Interviewer: A lysine on one of the target's helices meets several nanobody residues at once, so I want to keep an eye on it. The target is a bacterial YcfA-like protein, with this sequence: MPKTPRLTAKEVIKQLKQSGFIEVSQTGSHLKLFNPETKRTAIVPIHQGKMIPIGTLKSIEKQSGISFK

The starting nanobody is: QVQLVETGGGLVQTGGSLRLSCKASGRTDDIYSVGWFRQAPGKERDFVAKIYVRPSYTTYADSVKGRFTISRDNASNMVYLLMNNLKPEDTAVYYCAADDLYTIGLNYEGSFQYWGQGTQVTVSS

Folding the sequences together gives this model.
């Protein structure tokens, strides 16, 4: 089984956008996204060029309902 | 690689209506949203309205809510801005803009990668 992918914030946000999430606000380094169809919210930390820690990625998966690839 | 062409600008009296059109062509598969911006003489370019391709969702600047309607024709890659109850303060050059799936930014001018050349809207008293 392939391991959970190692993704940057840009890669995670791209997949969220492809699934119907829109950007709604940013507080500091955290971007809040919202899916108007599912009513789910996801919060993504933006740290330029850095991979999102695996635990944080799994939290975003739980928030969003998206399985990241 | 995306080209945007605006049409429909012109001269109209206060209280009148215009519909602006934006045709997207080229490599349009990665377009995430299409928006309208406007720039009045001596002013900065301001956000007017945006429509997302996925989901089908719209946002508006407060100054145009209830008067302007943005819409999209999926089949033709056309985006429209219907402007009703026009006021002299709506006089500006209107720009169509598109962002892609890769750019991060809220309604900010800098998040839009592709821009049209603009169309003049003039609202007379």
């Amino acid at each position: 089984m392939p391991k959970t992918p190692r993704l940057t914030a840009k890669e995670v946000i791209k997949q969220l956008k492809q699934s119907g999430f829109i950007e709604v606000s940013q507080t500091g380094s955290h971007l809040k996204l919202f899916n108007p169809e599912t009513k789910r919210t996801a919060i993504v930390p933006i740290h330029q060029g850095k991979m999102i820690p695996i635990g944080t990625l799994k939290s975003i998966e739980k928030q969003s309902g998206i399985s990241f690839k | 690689q995306v080209q945007l062409v605006e049409t429909g600008g012109g001269l109209v009296q206060t209280g009148g209506s215009l519909r602006l059109s934006c045709k997207a062509s080229g490599r349009t598969d990665d377009i995430y949203s299409v928006g309208w911006f406007r720039q009045a003489p001596g002013k900065e370019r301001d956000f007017v309205a945006k429509i997302y391709v996925r989901p089908s969702y719209t946002t508006y600047a407060d100054s145009v809510k209830g008067r302007f309607t943005i819409s999209r024709d999926n089949a033709s890659n056309m985006v429209y801005l219907l402007m009703n109850n026009l006021k002299p303060e709506d006089t500006a050059v209107y720009y169509c803009a598109a962002d892609d799936l890769y750019t991060i930014g809220l309604n900010y001018e800098g998040s839009f990668q592709y821009w049209g050349q603009g169309t003049q809207v003039t609202v007379s008293s």

Designer: That lysine is K17, numbering each chain sequentially rather than by an antibody scheme. The site spans helical residues from K10 to Q18, a strand carrying I22 and E23, and loops including G20 and P36. Every structure and every shift in binding here is computed, with no measurement to confirm it.

Interviewer: What happens with Y to L at position 32, P to M at position 55 and I to N at position 104?

Designer: Y32, in CDR1, rests against target K17 and hydrogen-bonds to the F21 backbone. P55, in CDR2, touches target G20, I22, P36 and E37, while I104, in CDR3, touches K10 and I13. The variant is predicted to destabilize the complex. No reliable binding pose emerges, so I cannot single out a cause.

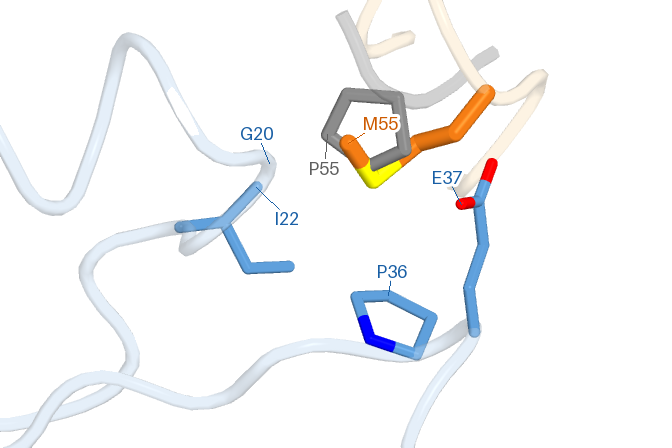
P to M at position 55 near target G20, I22, P36 and E37, with the old side chain gray, the new one orange and target residues blue. These views use one predicted model apiece and draw its polar contacts as dashes; the description keeps to bonds found in a majority of the models.

Interviewer: And Y to T at position 32, Y to I at position 52 and Y to T at position 102?

Designer: These tyrosines meet target K17, I22 and K14, respectively. Replacing them is predicted to destabilize the complex, again leaving the pose uncertain. Losing three rings may remove too much contact surface.

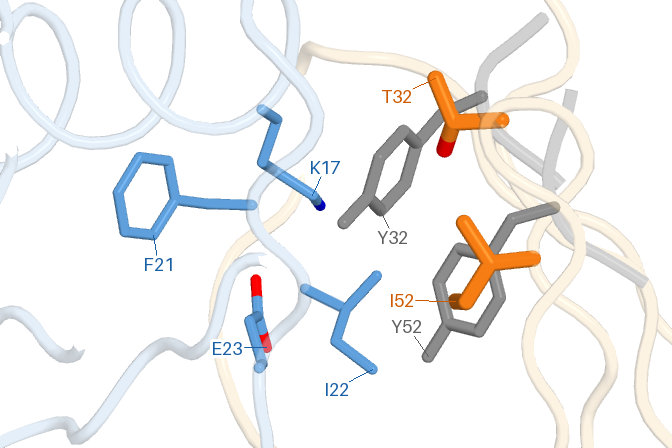
Y to T at position 32 and Y to I at position 52, with target K17, F21, I22 and E23.

Interviewer: What about Y to I at position 57 with D to R at position 99?

Designer: Y57 lies against target I22 and P36, and D99, in CDR3, has no lasting contact. The pair is predicted to stabilize the complex and becomes the working design. I57 keeps the P36 contact, while R99 forms a salt bridge with target E23, despite lying near the positive K17. That bridge plausibly helps, though neither substitution appears alone.

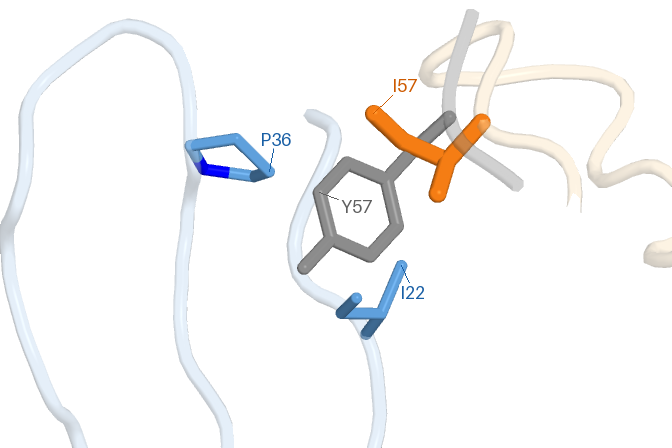
Y to I at position 57, with target I22 and P36.

Interviewer: From there, how do P to V at position 55, Y to T at position 102 and N to D at position 107 fare?

Designer: P55 touches target G20, I22 and P36, Y102 touches K14, and N107 has no steady partner. Together they are predicted to stabilize the complex, so all three carry forward. V55 retains G20 and P36, T102 grazes target K10, and D107 stays free. Binder Y32 trades its F21 hydrogen bond for contact with I22, and binder R54 settles against Q18. The interface may be seating better as a whole.

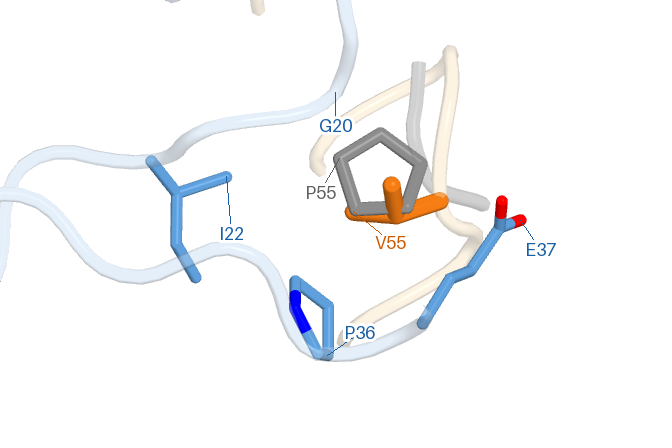
P to V at position 55, with target G20, I22, P36 and E37.

Interviewer: Suppose we take V to P at position 55, I to Y at position 57 and Y to D at position 108.

Designer: V55 and I57 both meet target P36, V55 also meets G20, and Y108 has no regular contact. This is predicted to destabilize the complex and is dropped. The restored residues regain I22, while binder Y32 leaves it and bonds to F21 again. Y32 may be the better partner for I22, but the aspartate could also be responsible.

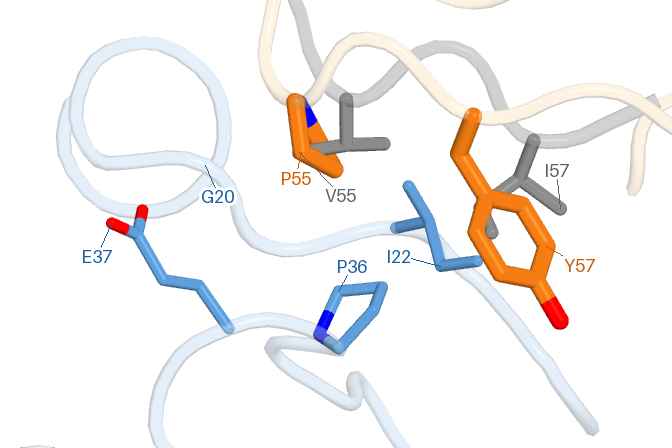
V to P at position 55 and I to Y at position 57, with target G20, I22, P36 and E37.

Interviewer: What of Y to F at position 32, L to M at position 101 and L to P at position 106?

Designer: In the working design, Y32 touches target K17 and I22 and hydrogen-bonds to the E23 backbone. L101 spans target K14, K17 and Q18, and L106 follows E23, V24 and S25. The variant is predicted to destabilize the complex greatly. F32 lacks the hydroxyl and loses the bond, M101 loses K14, P106 disengages, and binder I104 loses K10. Any of these could contribute.

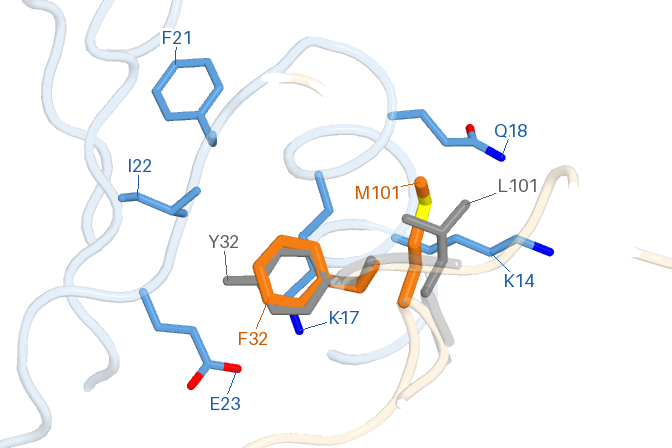
Y to F at position 32 and L to M at position 101, with target K14, K17, Q18, I22 and E23.

Interviewer: And V to W at position 53 alone?

Designer: V53, in CDR2, makes no steady target contact. Tryptophan is predicted to stabilize the complex and joins the working design. It makes no steady contact either, so the interface offers no explanation. It might support the loop's shape.

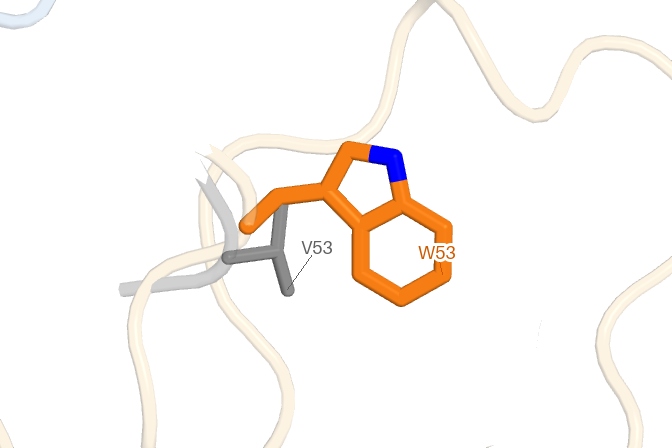
V to W at position 53, with no target residue close enough to draw.

Interviewer: How about Y to N at position 32, L to H at position 101 and T to I at position 102?

Designer: Y32 and L101 both press on target K17, and T102 only brushes K10. A large destabilization of the complex is predicted, with no dependable pose. A lysine's long carbon chain suits nonpolar neighbors, so making two of them more polar may be costly.

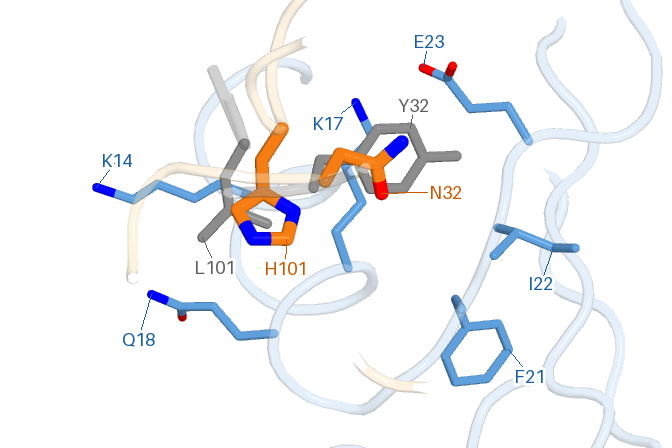
Y to N at position 32 and L to H at position 101, laid onto the working design's pose near target K14, K17, Q18 and I22.

Interviewer: What comes of S to A at position 33, F to Y at position 112 and Q to D at position 113?

Designer: None of these holds a target contact. The set is predicted to stabilize the complex, and we keep it. The new residues also stay clear, but binder L101 gains a backbone hydrogen bond to K17 and T102 reaches K14, while I57 and L106 lose contacts with target I22 and V24. I suspect an indirect adjustment of CDR3.

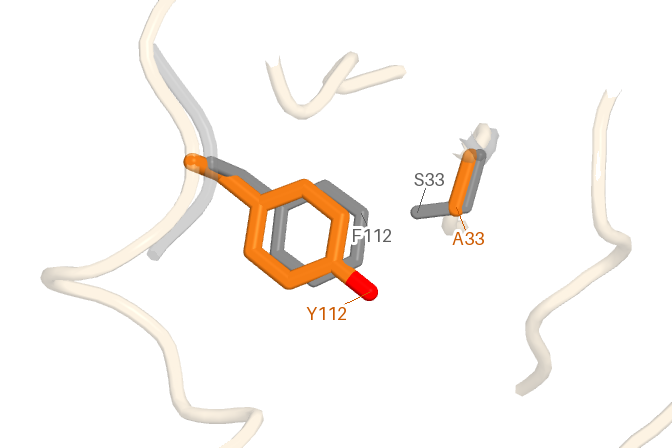
S to A at position 33 and F to Y at position 112, with no target residue close enough to draw.

Interviewer: Consider Y to H at position 32, T to E at position 102 and I to K at position 104.

Designer: Y32 still meets target K17, I22 and E23, T102 touches K10 and K14, and I104 touches K10 and I13. These substitutions are predicted to destabilize the complex markedly. E102 forms salt bridges with both lysines, and H32 hydrogen-bonds to E23. However, K104 shifts to target I13 and I46, and binder G105 loses its backbone bond to E23. That loss, or a charge among hydrophobic residues, may outweigh the bridges.

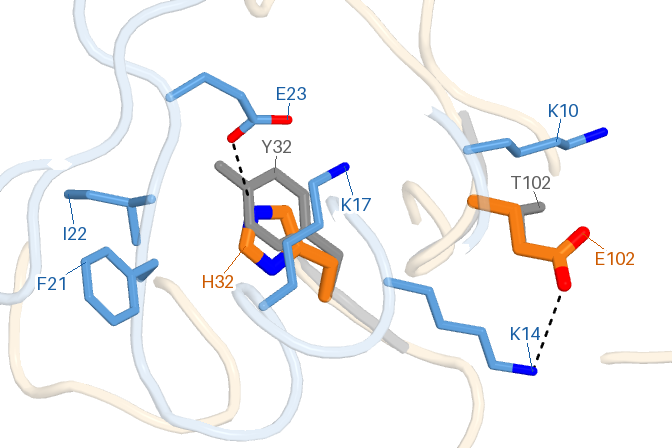
Y to H at position 32 and T to E at position 102, with target K10, K14, K17, I22 and E23.

Interviewer: What does L to K at position 101 do by itself?

Designer: L101 lies across target K14, K17 and Q18, with its backbone bonded to K17. Lysine is predicted to destabilize the complex severely. The bond survives, but the K14 contact goes, and binder R54 leaves Q18. Probably a positive charge fits poorly beside two target lysines, where leucine packs without repulsion.

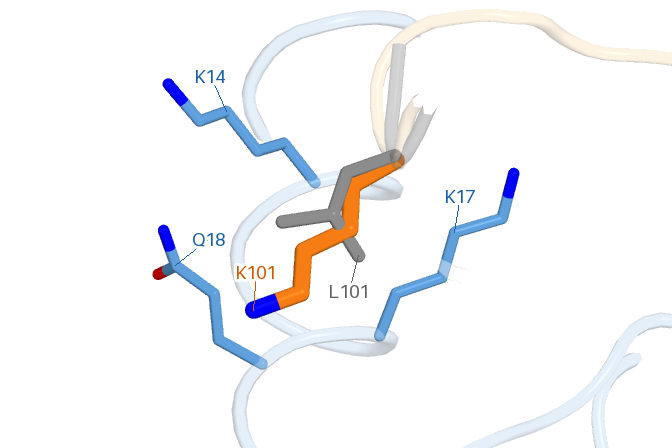
L to K at position 101, with target K14, K17 and Q18.

Interviewer: And T to S at position 102?

Designer: T102 touches target K10 and K14. Predicted stability is essentially unchanged, and the working design keeps threonine. Serine only skims K10, which suggests that threonine's extra contact contributes little.

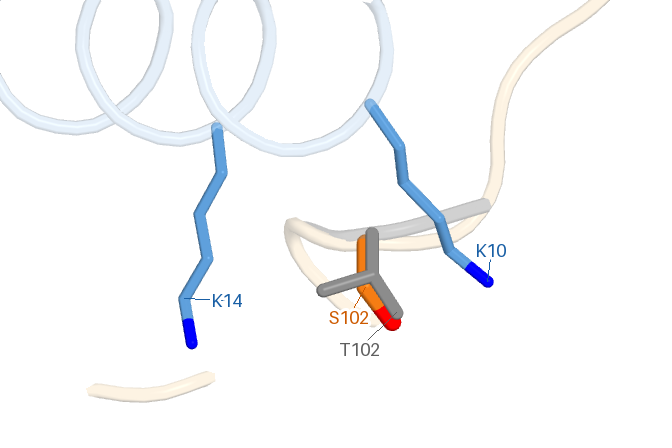
T to S at position 102, with target K10 and K14.

Interviewer: What if D to E at position 100 and G to R at position 105 accompany T to S at position 102?

Designer: D100 grazes target K17, T102 meets K10 and K14, and the G105 backbone hydrogen-bonds to E23. The combination is predicted to destabilize the complex strongly. E100 still grazes K17, while R105 loses the bond and scarcely reaches E23, although binder L106 gains target Q26 and L31. Serine alone is neutral, so I suspect the arginine, whose bulk may displace the backbone.

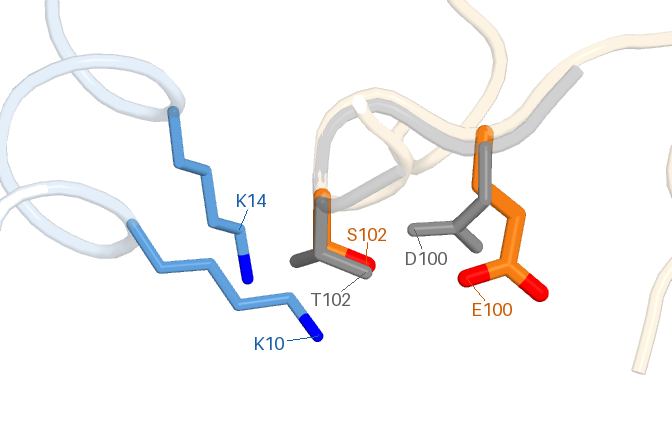
T to S at position 102 and D to E at position 100, with target K10 and K14.

Interviewer: How do R to F at position 54, I to W at position 104 and G to Y at position 105 behave?

Designer: R54 touches target Q18, I104 touches K10 and I13, and G105 bonds to E23. They are predicted to destabilize the complex by a wide margin. F54 keeps Q18, W104 adds target L31 and I46, and binder D30 gains a salt bridge with K14. Yet Y105 loses the backbone bond, and T102 leaves K14. The added contacts apparently cannot compensate for a disturbed loop.

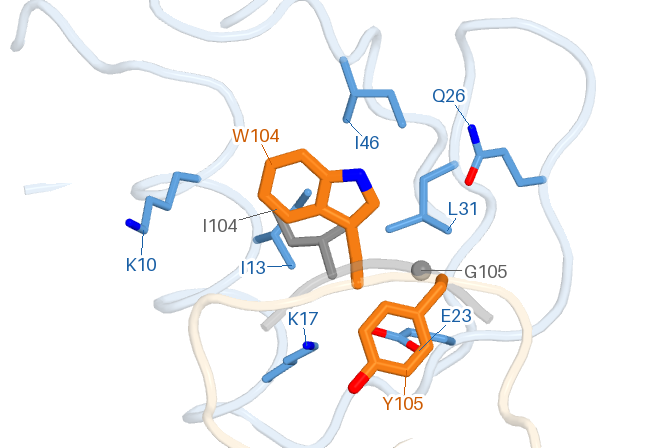
I to W at position 104 and G to Y at position 105, with target K10, I13, E23, L31 and I46.

Interviewer: What about Y to I at position 32 with G to E at position 105?

Designer: Both original residues hydrogen-bond to target E23, and Y32 also covers K17 and I22. Here the prediction is a sharply destabilized complex, without a trustworthy pose. Isoleucine has no hydroxyl, and glutamate could repel E23, but their effects cannot be separated.

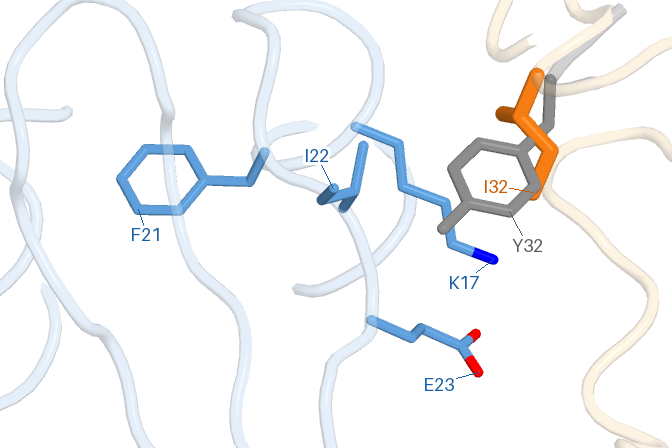
Y to I at position 32, laid onto the working design's pose near target K17, F21, I22 and E23.

Interviewer: And T to F at position 103?

Designer: T103 hydrogen-bonds to target K17 through its backbone. Phenylalanine is predicted to destabilize the complex. The bond persists, so the contacts do not explain the result. Threonine may suit the loop's shape better.

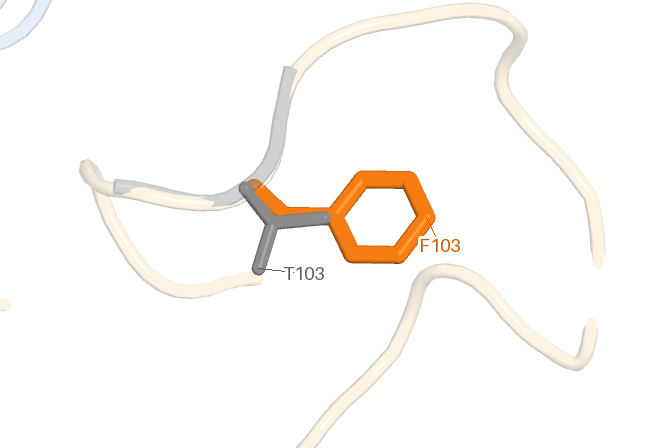
T to F at position 103, with no target residue close enough to draw.

Interviewer: Which design comes out best overall?

Designer: The one that adds A33, W53, V55, I57, R99, T102, D107, Y112 and D113 to the start. It is predicted to form a far more stable complex, with a confidently modelled interface: QVQLVETGGGLVQTGGSLRLSCKASGRTDDIYAVGWFRQAPGKERDFVAKIYWRVSITTYADSVKGRFTISRDNASNMVYLLMNNLKPEDTAVYYCAARDLTTIGLDYEGSYDYWGQGTQVTVSS

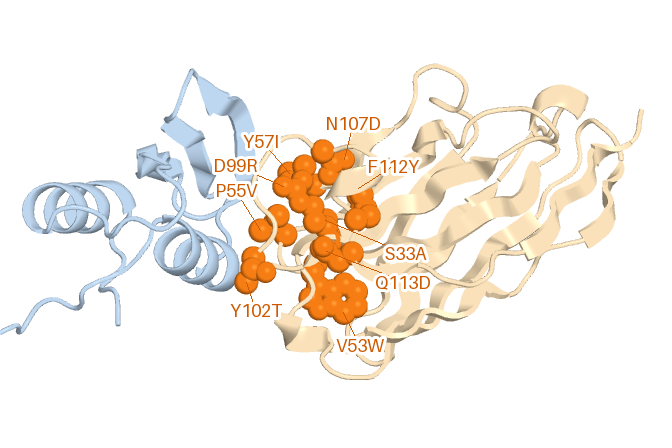
The final complex, with the target pale blue, the binder pale orange and side chains that differ from the start as orange spheres.

Interviewer: So what does this target want from a binder?

Designer: The predictions favor surrounding target K17 and engaging E23. Binder Y32 does both, while L101 lays a nonpolar side chain along the lysine-rich helix and, like T103, bonds to K17 through its backbone. R99 and the G105 backbone also hold E23. Every variant replacing Y32 or G105 is predicted to be less stable, though always with other substitutions present.

Around that core, the models favor hydrophobic I104 against target I13, Y52 on I22, R54 beside Q18, and compact V55 and I57 at P36. Position 102 accepts threonine or serine, and residues outside the contact surface can matter too. The predictions argue against positive charge at 101, an aromatic ring at 103, a side chain at 105, and gaining contacts at the expense of the backbone bond to E23.